The binder covers a patch on the biotin carboxyl carrier protein of bacterial acetyl-CoA carboxylase where a methionine-rich turn lies beside short strands and loops. This surface mixes hydrophobic side chains with exposed backbone and a few charges.

Target sequence: MDSEKINQLIKLLNENNLSEIEFTEGEQSIRIQRQLTQASSSQPAAAIVPSGSQAKDNTQKLPESGHQVRSPMVGTVYLAPNPAADPFVALGQTVKVGDVLCIVEAMKMMNQIEADKAGIIKKRLVENGTPVEFNQPLFIIE

Starting binder, a three-helix minibinder of 63 residues: SYELRRMQPRIFAAMRRIRSPRKRRLAIELFFYFDREIKSADDREVYRLMQMFYRIVLAILNQ

Here is the predicted structure of the unmutated complex.
């Protein structure tokens, strides 16, 4: 990717307060689009249908009791050290402070996410290989 | 390299300083775009892509 193109993109975003970026690299066209429409306006542009990803889904339930382990960073979560390995933890497993629960990968760098409270893994709130954001709940420890 | 490992926490620290929810969401979307490019890049290109993303985050922070 050319630094000239990045500078142009930065300028466009700053001047127009845009929430969508599209640029073409050779034969490939890449579009980055935030789903910034207020909660499920008439048609979200995402491939995932409204029944799956809206506030009504996994987040419609009352907050779970127990301690939430939250992601300190953005990235992709992995529940095992490699695809062939068993997950770091299972539902119902007892953990101690410092036990590795998952990995969040960002920019080819793996960051281990450890339990910050001892207890029992009551719930896992994420799926393997999916994106996570700052402060997103990952596990509930009871 | 060592430079790459030092750069990641600086990038995330800068992203956390963005207060506007709208600007923060933009930065997160751009993060995943660059992260995808980085997955298939060699070490020199990874460094360059991370530097470019860091400059974008700082520009967002300063606007």
């Amino acid at each position: 990717m050319d630094s000239e193109k990045i500078n142009q993109l930065i300028k466009l975003l700053n001047e127009n307060n845009l929430s969508e970026i599209e640029f073409t690299e050779g034969e490939q066209s890449i579009r980055i689009q935030r789903q910034l429409t207020q909660a499920s306006s008439s048609q979200p542009a995402a491939a995932i249908v409204p029944s799956g990803s809206q506030a009504k889904d996994n987040t419609q339930k009352l907050p779970e009791s127990g301690h939430q382990v939250r992601s300190p960073m953005v990235g992709t979560v992995y529940l095992a050290p490699n695809p062939a390995a068993d997950p770091f933890v299972a539902l119902g497993q007892t953990v101690k402070v410092g036990d590795v629960l998952c990995i969040v990968e960002a920019m080819k760098m793996m960051n281990q996410i450890e339990a910050d409270k001892a207890g029992i893994i009551k719930k896992r709130l994420v799926e393997n290989g999916t994106p996570v954001e700052f402060n997103q709940p990952l596990f509930i420890i009871e | 390299s060592y430079e790459l490992r030092r750069m990641q926490p600086r990038i995330f620290a800068a992203m956390r300083r963005i207060r506007s929810p709208r600007k923060r969401r933009l930065a997160i979307e751009l993060f995943f775009y660059f992260d995808r490019e980085i997955k298939s890049a060699d070490d020199r290109e990874v460094y360059r892509l991370m530097q470019m993303f860091y400059r974008i985050v700082l520009a967002i922070l300063n606007q």

Every structure here, like every gain, loss or tie, is a computational estimate rather than a measurement. Each candidate mutates the best design so far, and its mutations are carried forward only if it improves on that design. Residues belong to the binder unless labelled as the target's.

## Candidate 1: Q8N

Q8, on helix 1, hydrogen-bonds to target N111 and the backbone of target A106, and rests against target M109. What happens to predicted binding with Q8N is that it falls sharply. The binder no longer settles into a reliable position. Asparagine keeps the amide but is one carbon shorter, so reach probably matters here.

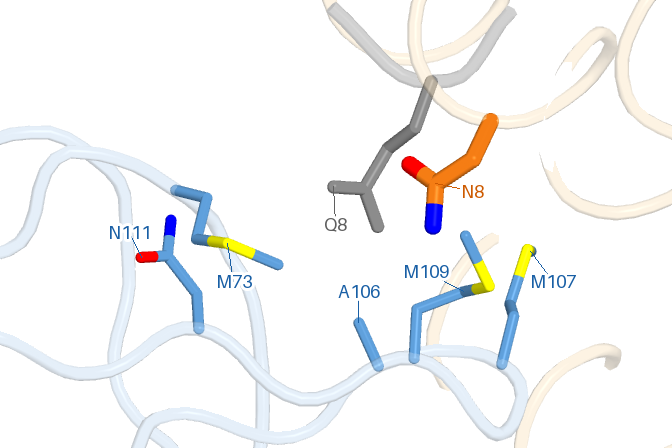
Q8N, with the old side chain in gray, the new one in orange, and target residues including A106, M109 and N111 in blue. Dashes in these pictures mark polar contacts in a single prediction; some don't hold up in repeat predictions, and the text doesn't count them.

## Candidate 2: L26F, E29S, A41G

On helix 2, L26 touches target L13 and E29 has no lasting partner. The backbone of loop residue A41 hydrogen-bonds to target K108. These mutations likely make a poorer binder than the best design so far. G41 keeps the bond, but the binder shifts, and neither F26 nor S29 holds on to the target. The lost leucine contact may contribute, though no mutation can be singled out.

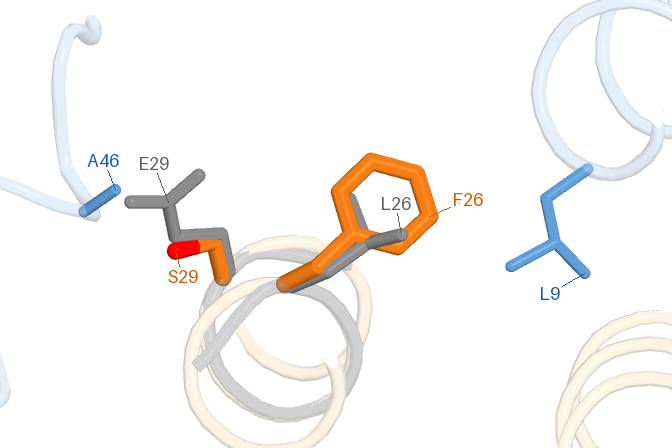
L26F and E29S, with target L9 and A46.

## Candidate 3: I11L, L26F, E29D

I11, on helix 1, leans on target M107, L26 meets target L13, and E29 is free. With these mutations, the binder is predicted to grip the target worse. L11 and F26 keep those partners, F26 adds target I21, and D29 stays free, so the contacts do not explain the decline.

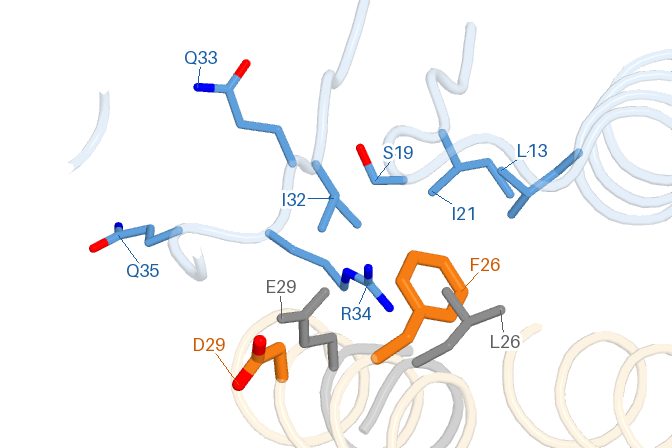
L26F and E29D, with target L13, I21 and R34.

## Candidate 4: E29D, A41M, F53A

E29 is unengaged, A41 bonds through its backbone to target K108, and F53 on helix 3 presses against target M107. For predicted binding, this combination is very harmful. No dependable bound arrangement emerges. Removing the ring that covers target M107 is a plausible cause, although the bulkier M41 could also interfere.

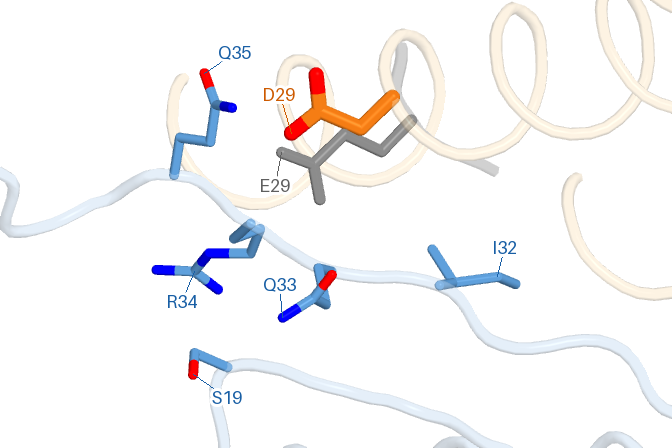
E29D, with target S19, Q33 and R34.

## Candidate 5: I11L, Y33N, A59S

I11 contacts target M107, while Y33 on helix 2 and A59 on helix 3 have no regular partners. Adding these mutations should make binding weaker. L11 retains its contact, N33 and S59 make none, and the binder moves, giving I38 a backbone hydrogen bond to target K108. The cost may lie within the binder, since asparagine and serine are relatively poor helix formers.

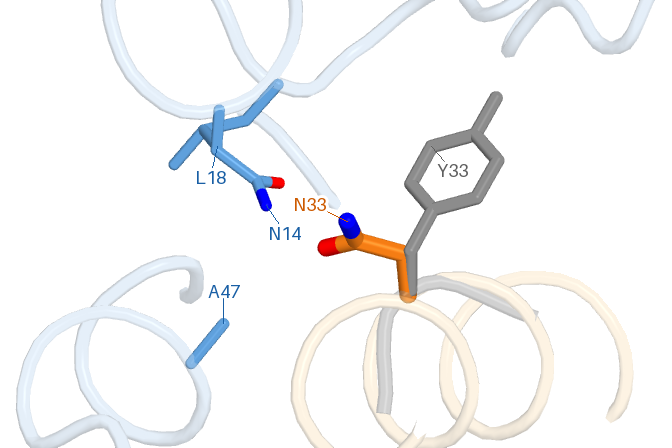
Y33N, with target N14, L18 and A47.

## Candidate 6: R16N, I28T, E29K

R16, on helix 1, hydrogen-bonds to the backbone of target P72 and lies against target F134. On helix 2, I28 touches target E133 and E29 is free. With these mutations, predicted binding goes down. N16 and T28 preserve the packing and K29 finds no partner, but the hydrogen bond disappears. Asparagine is probably too short to stand in for arginine, which may account for part of the loss.

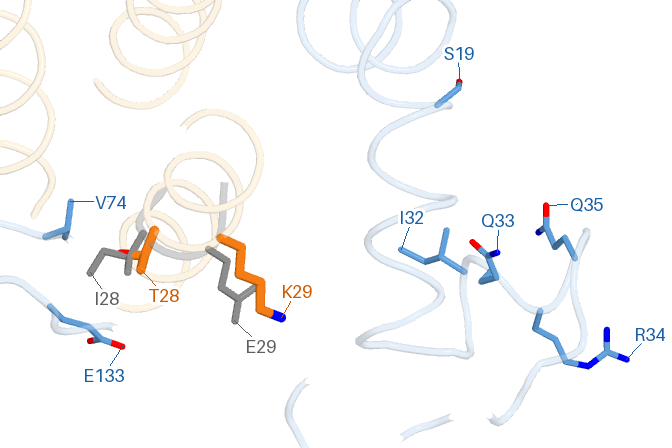
E29K and I28T, with target R34, V74 and E133.

## Candidate 7: Q8F, E29R, I38V

Q8 hydrogen-bonds to target A106 and N111, E29 is free, and I38 on helix 2 sits against target M107 and K108. The result is likely a poorer binder than the best design so far.

F8 lies against target A106, M107 and M109 but cannot make glutamine's bonds. V38 adds a backbone bond to target K108, and R29 stays free. As the binder shifts, R5 and F34 gain contacts with these target methionines, while I11 and M50 lose some. The new packing apparently fails to repay what is lost.

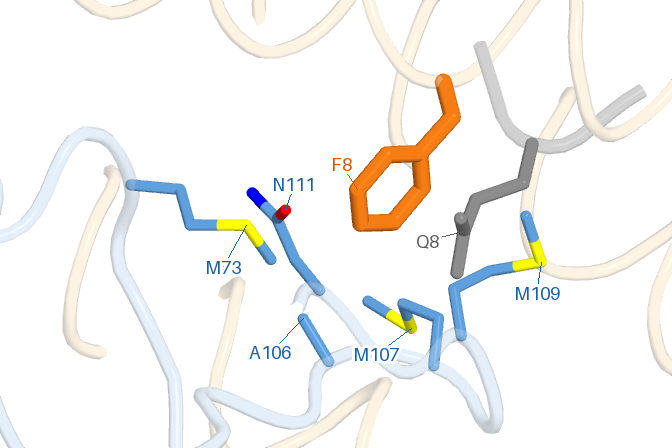
Q8F, with target A106, M107, M109 and N111.

## Candidate 8: R5S, Q8N

R5, on helix 1, only grazes target M109, whereas Q8 engages target A106, M109 and N111. For modelled binding, the pair is severely damaging. The binder cannot be placed with confidence. Q8N does this alone, so the result says little about R5S.

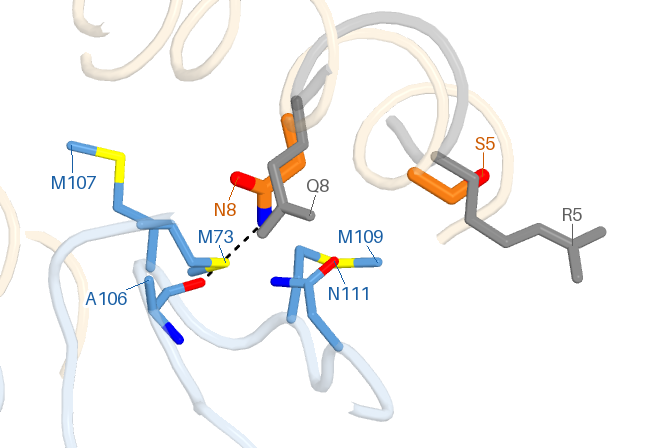
Q8N and R5S, with target A106, M109 and N111.

## Candidate 9: F12Q

F12, on helix 1, sits among target M73, V74, A106 and F134. Adding F12Q should make binding tighter, and the mutation is carried forward.

Q12 still touches target M73 and now hydrogen-bonds to the backbone of target V74. Meanwhile, I11 leaves target M107 and M15 leaves target F134. Even a hydrophobic patch has polar backbone groups, and satisfying one appears to be worth more here than the lost packing.

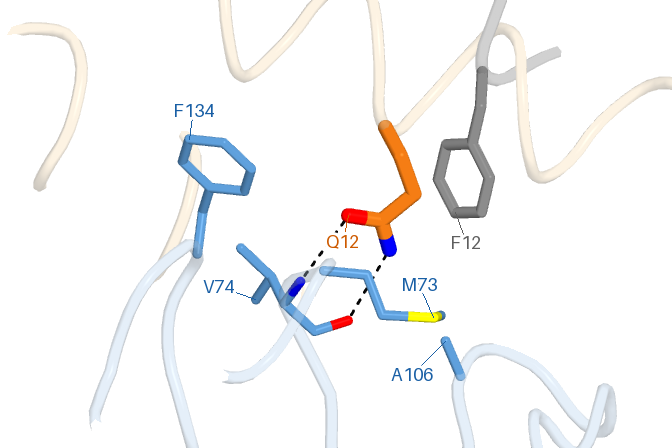
F12Q, with target M73, V74, A106 and F134.

## Candidate 10: E37L, F53I

In the design carrying F12Q, E37 on helix 2 forms a salt bridge with target K5, and F53 covers target M107. With these mutations, predicted binding drops steeply. The complex has no trustworthy geometry. Leucine cannot pair with a charge and isoleucine lacks the ring's broad face, so either could be responsible.

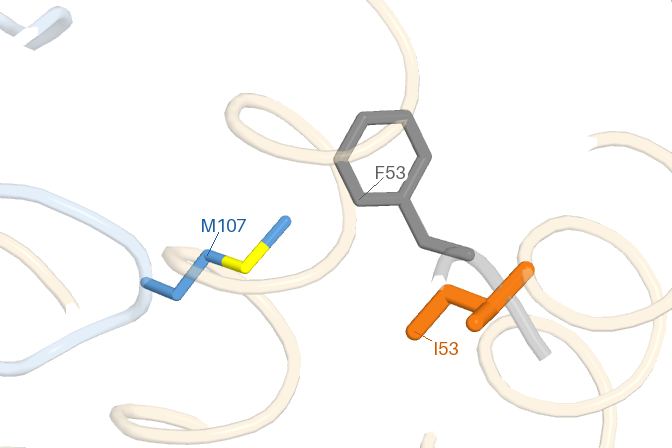
F53I, with target M107.

## Candidate 11: Y33E

Y33 now rests against target K5. With Y33E, the binder is likely on par with the best design so far, so Y33 stays. E33 only brushes target L9. In the shifted complex, I28 gains target V74, while L26 loses target L18 and F31 loses target G75. The tyrosine ring seems dispensable.

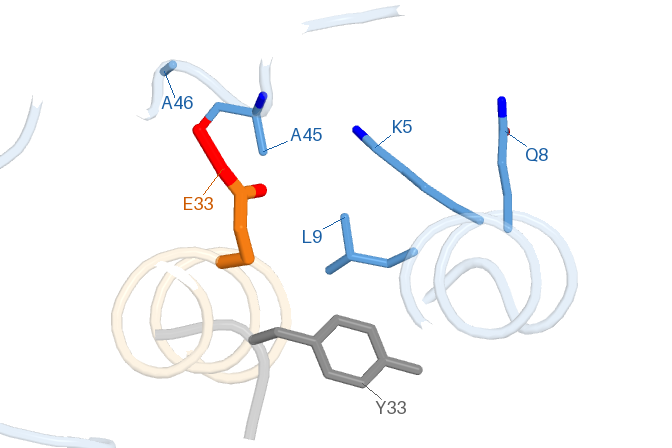
Y33E, with target K5, Q8 and L9.

## Candidate 12: Q12L, R22V

Q12 touches target M73 and bonds to the backbone of target V74, while R22 on helix 2 skims target N16. With these mutations, the binder is expected to grip less well.

L12 contacts target M73 and M107, and V22 is free. The binder moves, restoring the packing of I11 and M15 but taking F53 off target M107. Leucine's side chain cannot hydrogen-bond, a likely reason for the decline, although R22V may share in it.

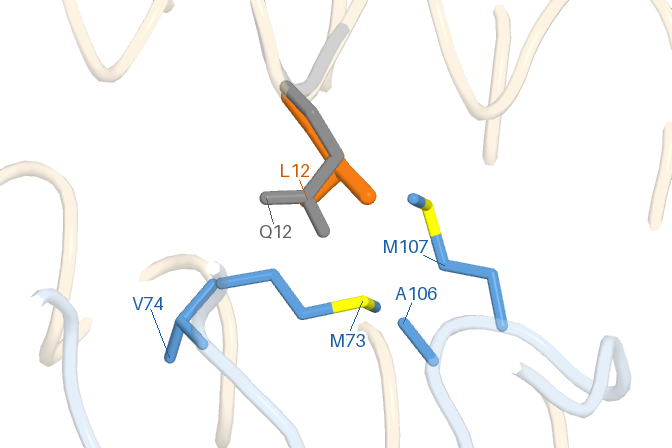
Q12L, with target M73, V74, A106 and M107.

## Candidate 13: I56L

I56, on helix 3, nestles against target L9, I21 and F23. For predicted binding, I56L is inconsequential, and it is not kept. The binder shifts and L56 retains only target F23, suggesting that the other contacts add little.

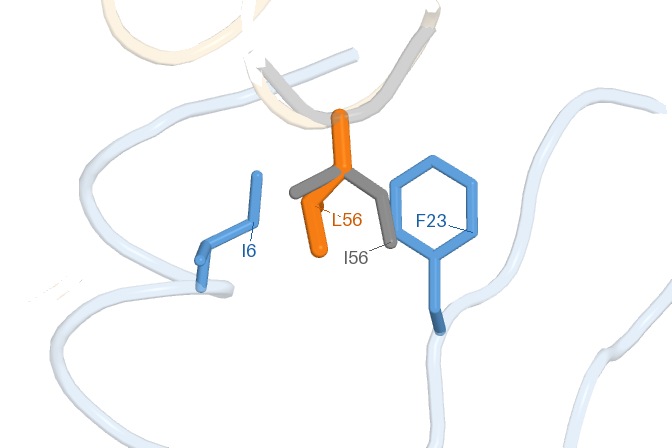
I56L, with target I6 and F23.

## Candidate 14: L26Q, F32Y, I38E

Along helix 2, L26 touches target L12, N16 and L18, F32 lies over target V74, G75 and P131, and I38 meets target M107 and K108. Adding these mutations should make binding much weaker. No convincing placement remains. Each puts a polar group at a hydrophobic contact, where shedding water is probably costly, but their effects cannot be separated.

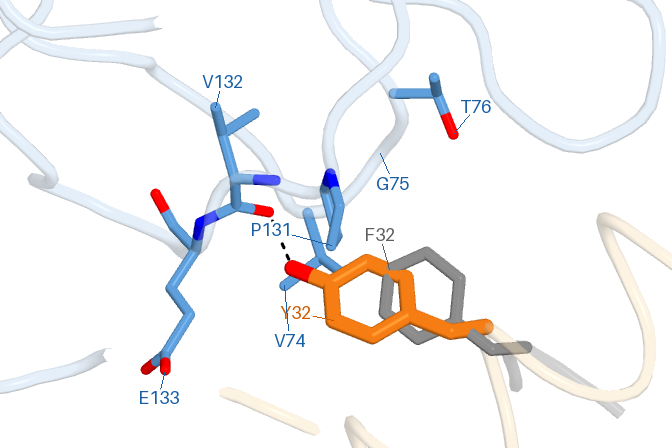
F32Y, with target V74, G75 and P131.

## Candidate 15: Y33I, D35K, V46T

Y33 touches target K5, and V46 on helix 3 touches target K108. D35, on helix 2, bonds to the backbone of target M107 but sits near target E105, another negative charge. With these mutations, predicted binding goes up, and all three are carried forward.

K35 forms a salt bridge with target E105, hydrogen-bonds to target T76 and lies against target M107. T46 hydrogen-bonds to target K108, while I33 just grazes target L12. As the binder shifts, K39 gives up its own bridge to target E105 and M50 leaves target M107. Turning repulsion into attraction is an appealing explanation, though D35K is not tested alone.

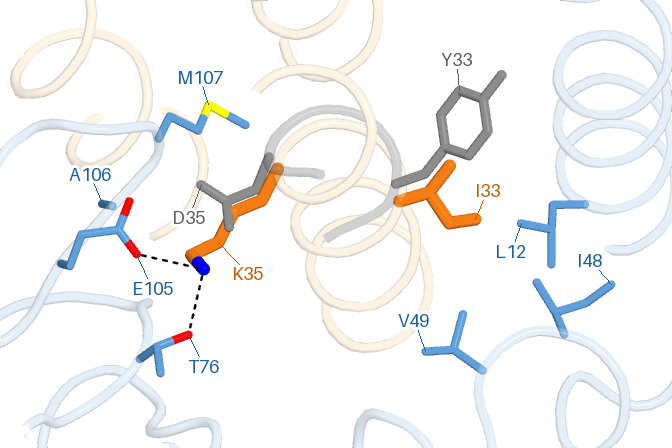
D35K and Y33I, with target L12, T76, E105 and M107.

## Candidate 16: R36Y, M52H

R36, on helix 2, lies near the similarly charged target K5, and M52 on helix 3 contacts target F23. This candidate likely binds on par with the best design so far and is set aside. The binder moves, leaving Y36 without a partner and H52 scarcely reaching target I6. Relieved repulsion may offset lost packing, or neither may matter much.

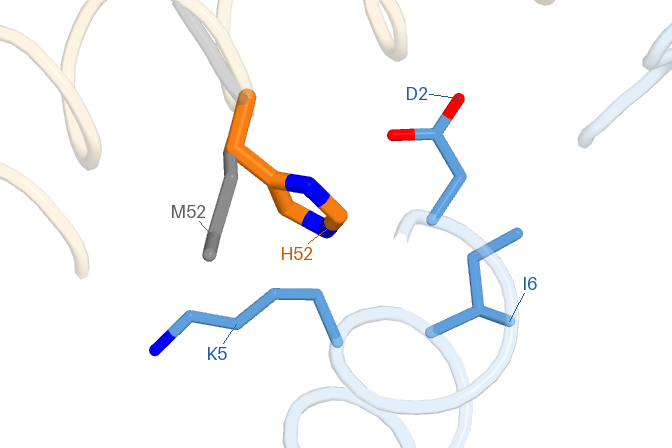
M52H, with target D2, K5 and I6.

## Candidate 17: L26V

L26 currently touches target L12 and N16. With L26V, the binder is predicted to grip about the same, so leucine stays. The binder shifts and the shorter V26 has no lasting contact, which suggests that this position contributes little in this design.

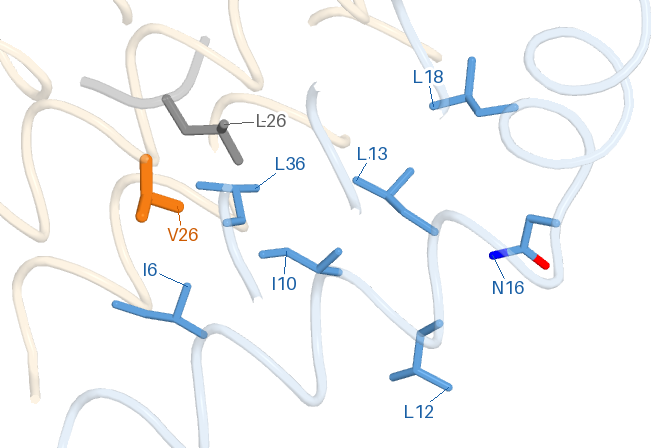
L26V, with target L12, L13, N16 and L18.

## Candidate 18: P9N, E29R

P9, within helix 1, has no regular target partner, and E29 only brushes target L12. For predicted binding, the pair is beneficial, and both mutations are carried forward.

Neither new residue holds the target directly. Instead the binder resettles: L4 meets target M109, R5 hydrogen-bonds to target N111 and the backbone of target M110, and T46 loses its bond to target K108. Proline interrupts helical hydrogen bonding, so replacing it may let the start of helix 1 fit more closely. E29R could also contribute by changing the overall charge.

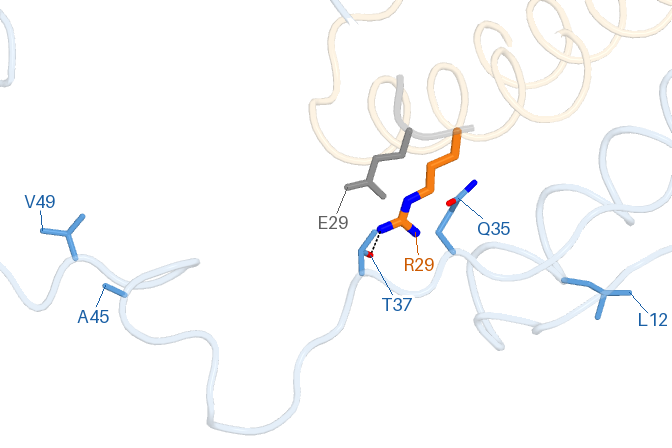
E29R, with target L12, Q35 and T37.

## Candidate 19: Q12F

Q12 lies against target M73 and V74 and bonds to the latter's backbone. Restoring the starting phenylalanine should make binding much weaker.

F12 touches target M73, V74 and A106 but makes no hydrogen bond. The binder shifts, separating L4 from target M109, R5 from target M110 and Q8 from target A106. Glutamine thus appears to help position the surrounding helix as well as supplying its own bond.

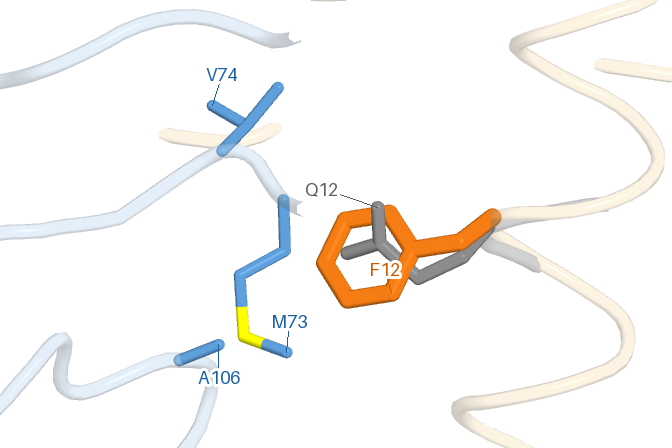
Q12F, with target M73, V74 and A106.

## What this target wants

The best design overall carries P9N, F12Q, E29R, Y33I, D35K and V46T. It is predicted to bind far better than the start, with a confidently modelled interface.

Final sequence: SYELRRMQNRIQAAMRRIRSPRKRRLAIRLFFIFKREIKSADDRETYRLMQMFYRIVLAILNQ

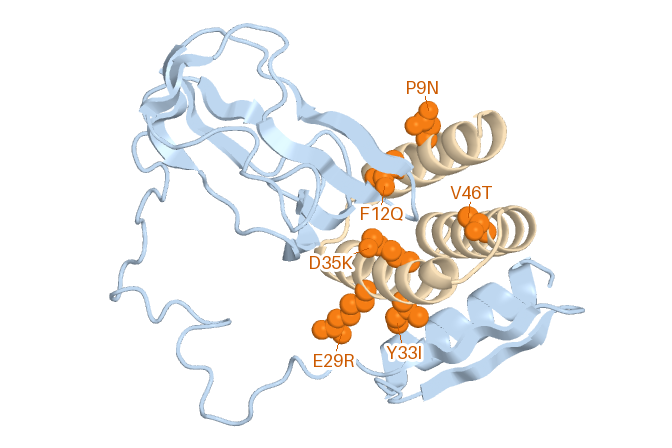
The final complex, with the target in pale blue, the binder in pale orange and the side chains that differ from the start as orange spheres.

On helix 1, the predictions favor polar side chains long enough to reach the target's backbone. The clearest case is Q12, bonded to target V74 and supported by single mutations in both directions. R5 and R16 similarly reach target M110 and P72. Glutamine is also preferred at position 8, although in the final complex it packs against target A106, M107 and M109 without its original hydrogen bonds.

On helices 2 and 3, the favored designs keep hydrophobic cover: F31 and F32 over target V74 and G75, and F31, I38, M50 and F53 around target M107. A positive charge at position 35, facing target E105, and a residue other than proline at position 9 both accompany gains, though only in combination with other mutations. Positions 26, 33 and 56 tolerate the single replacements tried.

The predictions argue against shortening Q8 or making position 12 hydrophobic. With less certainty, because the mutations come in groups, they also discourage shortening R16, removing the ring of F53 and adding polar groups at F32 and I38.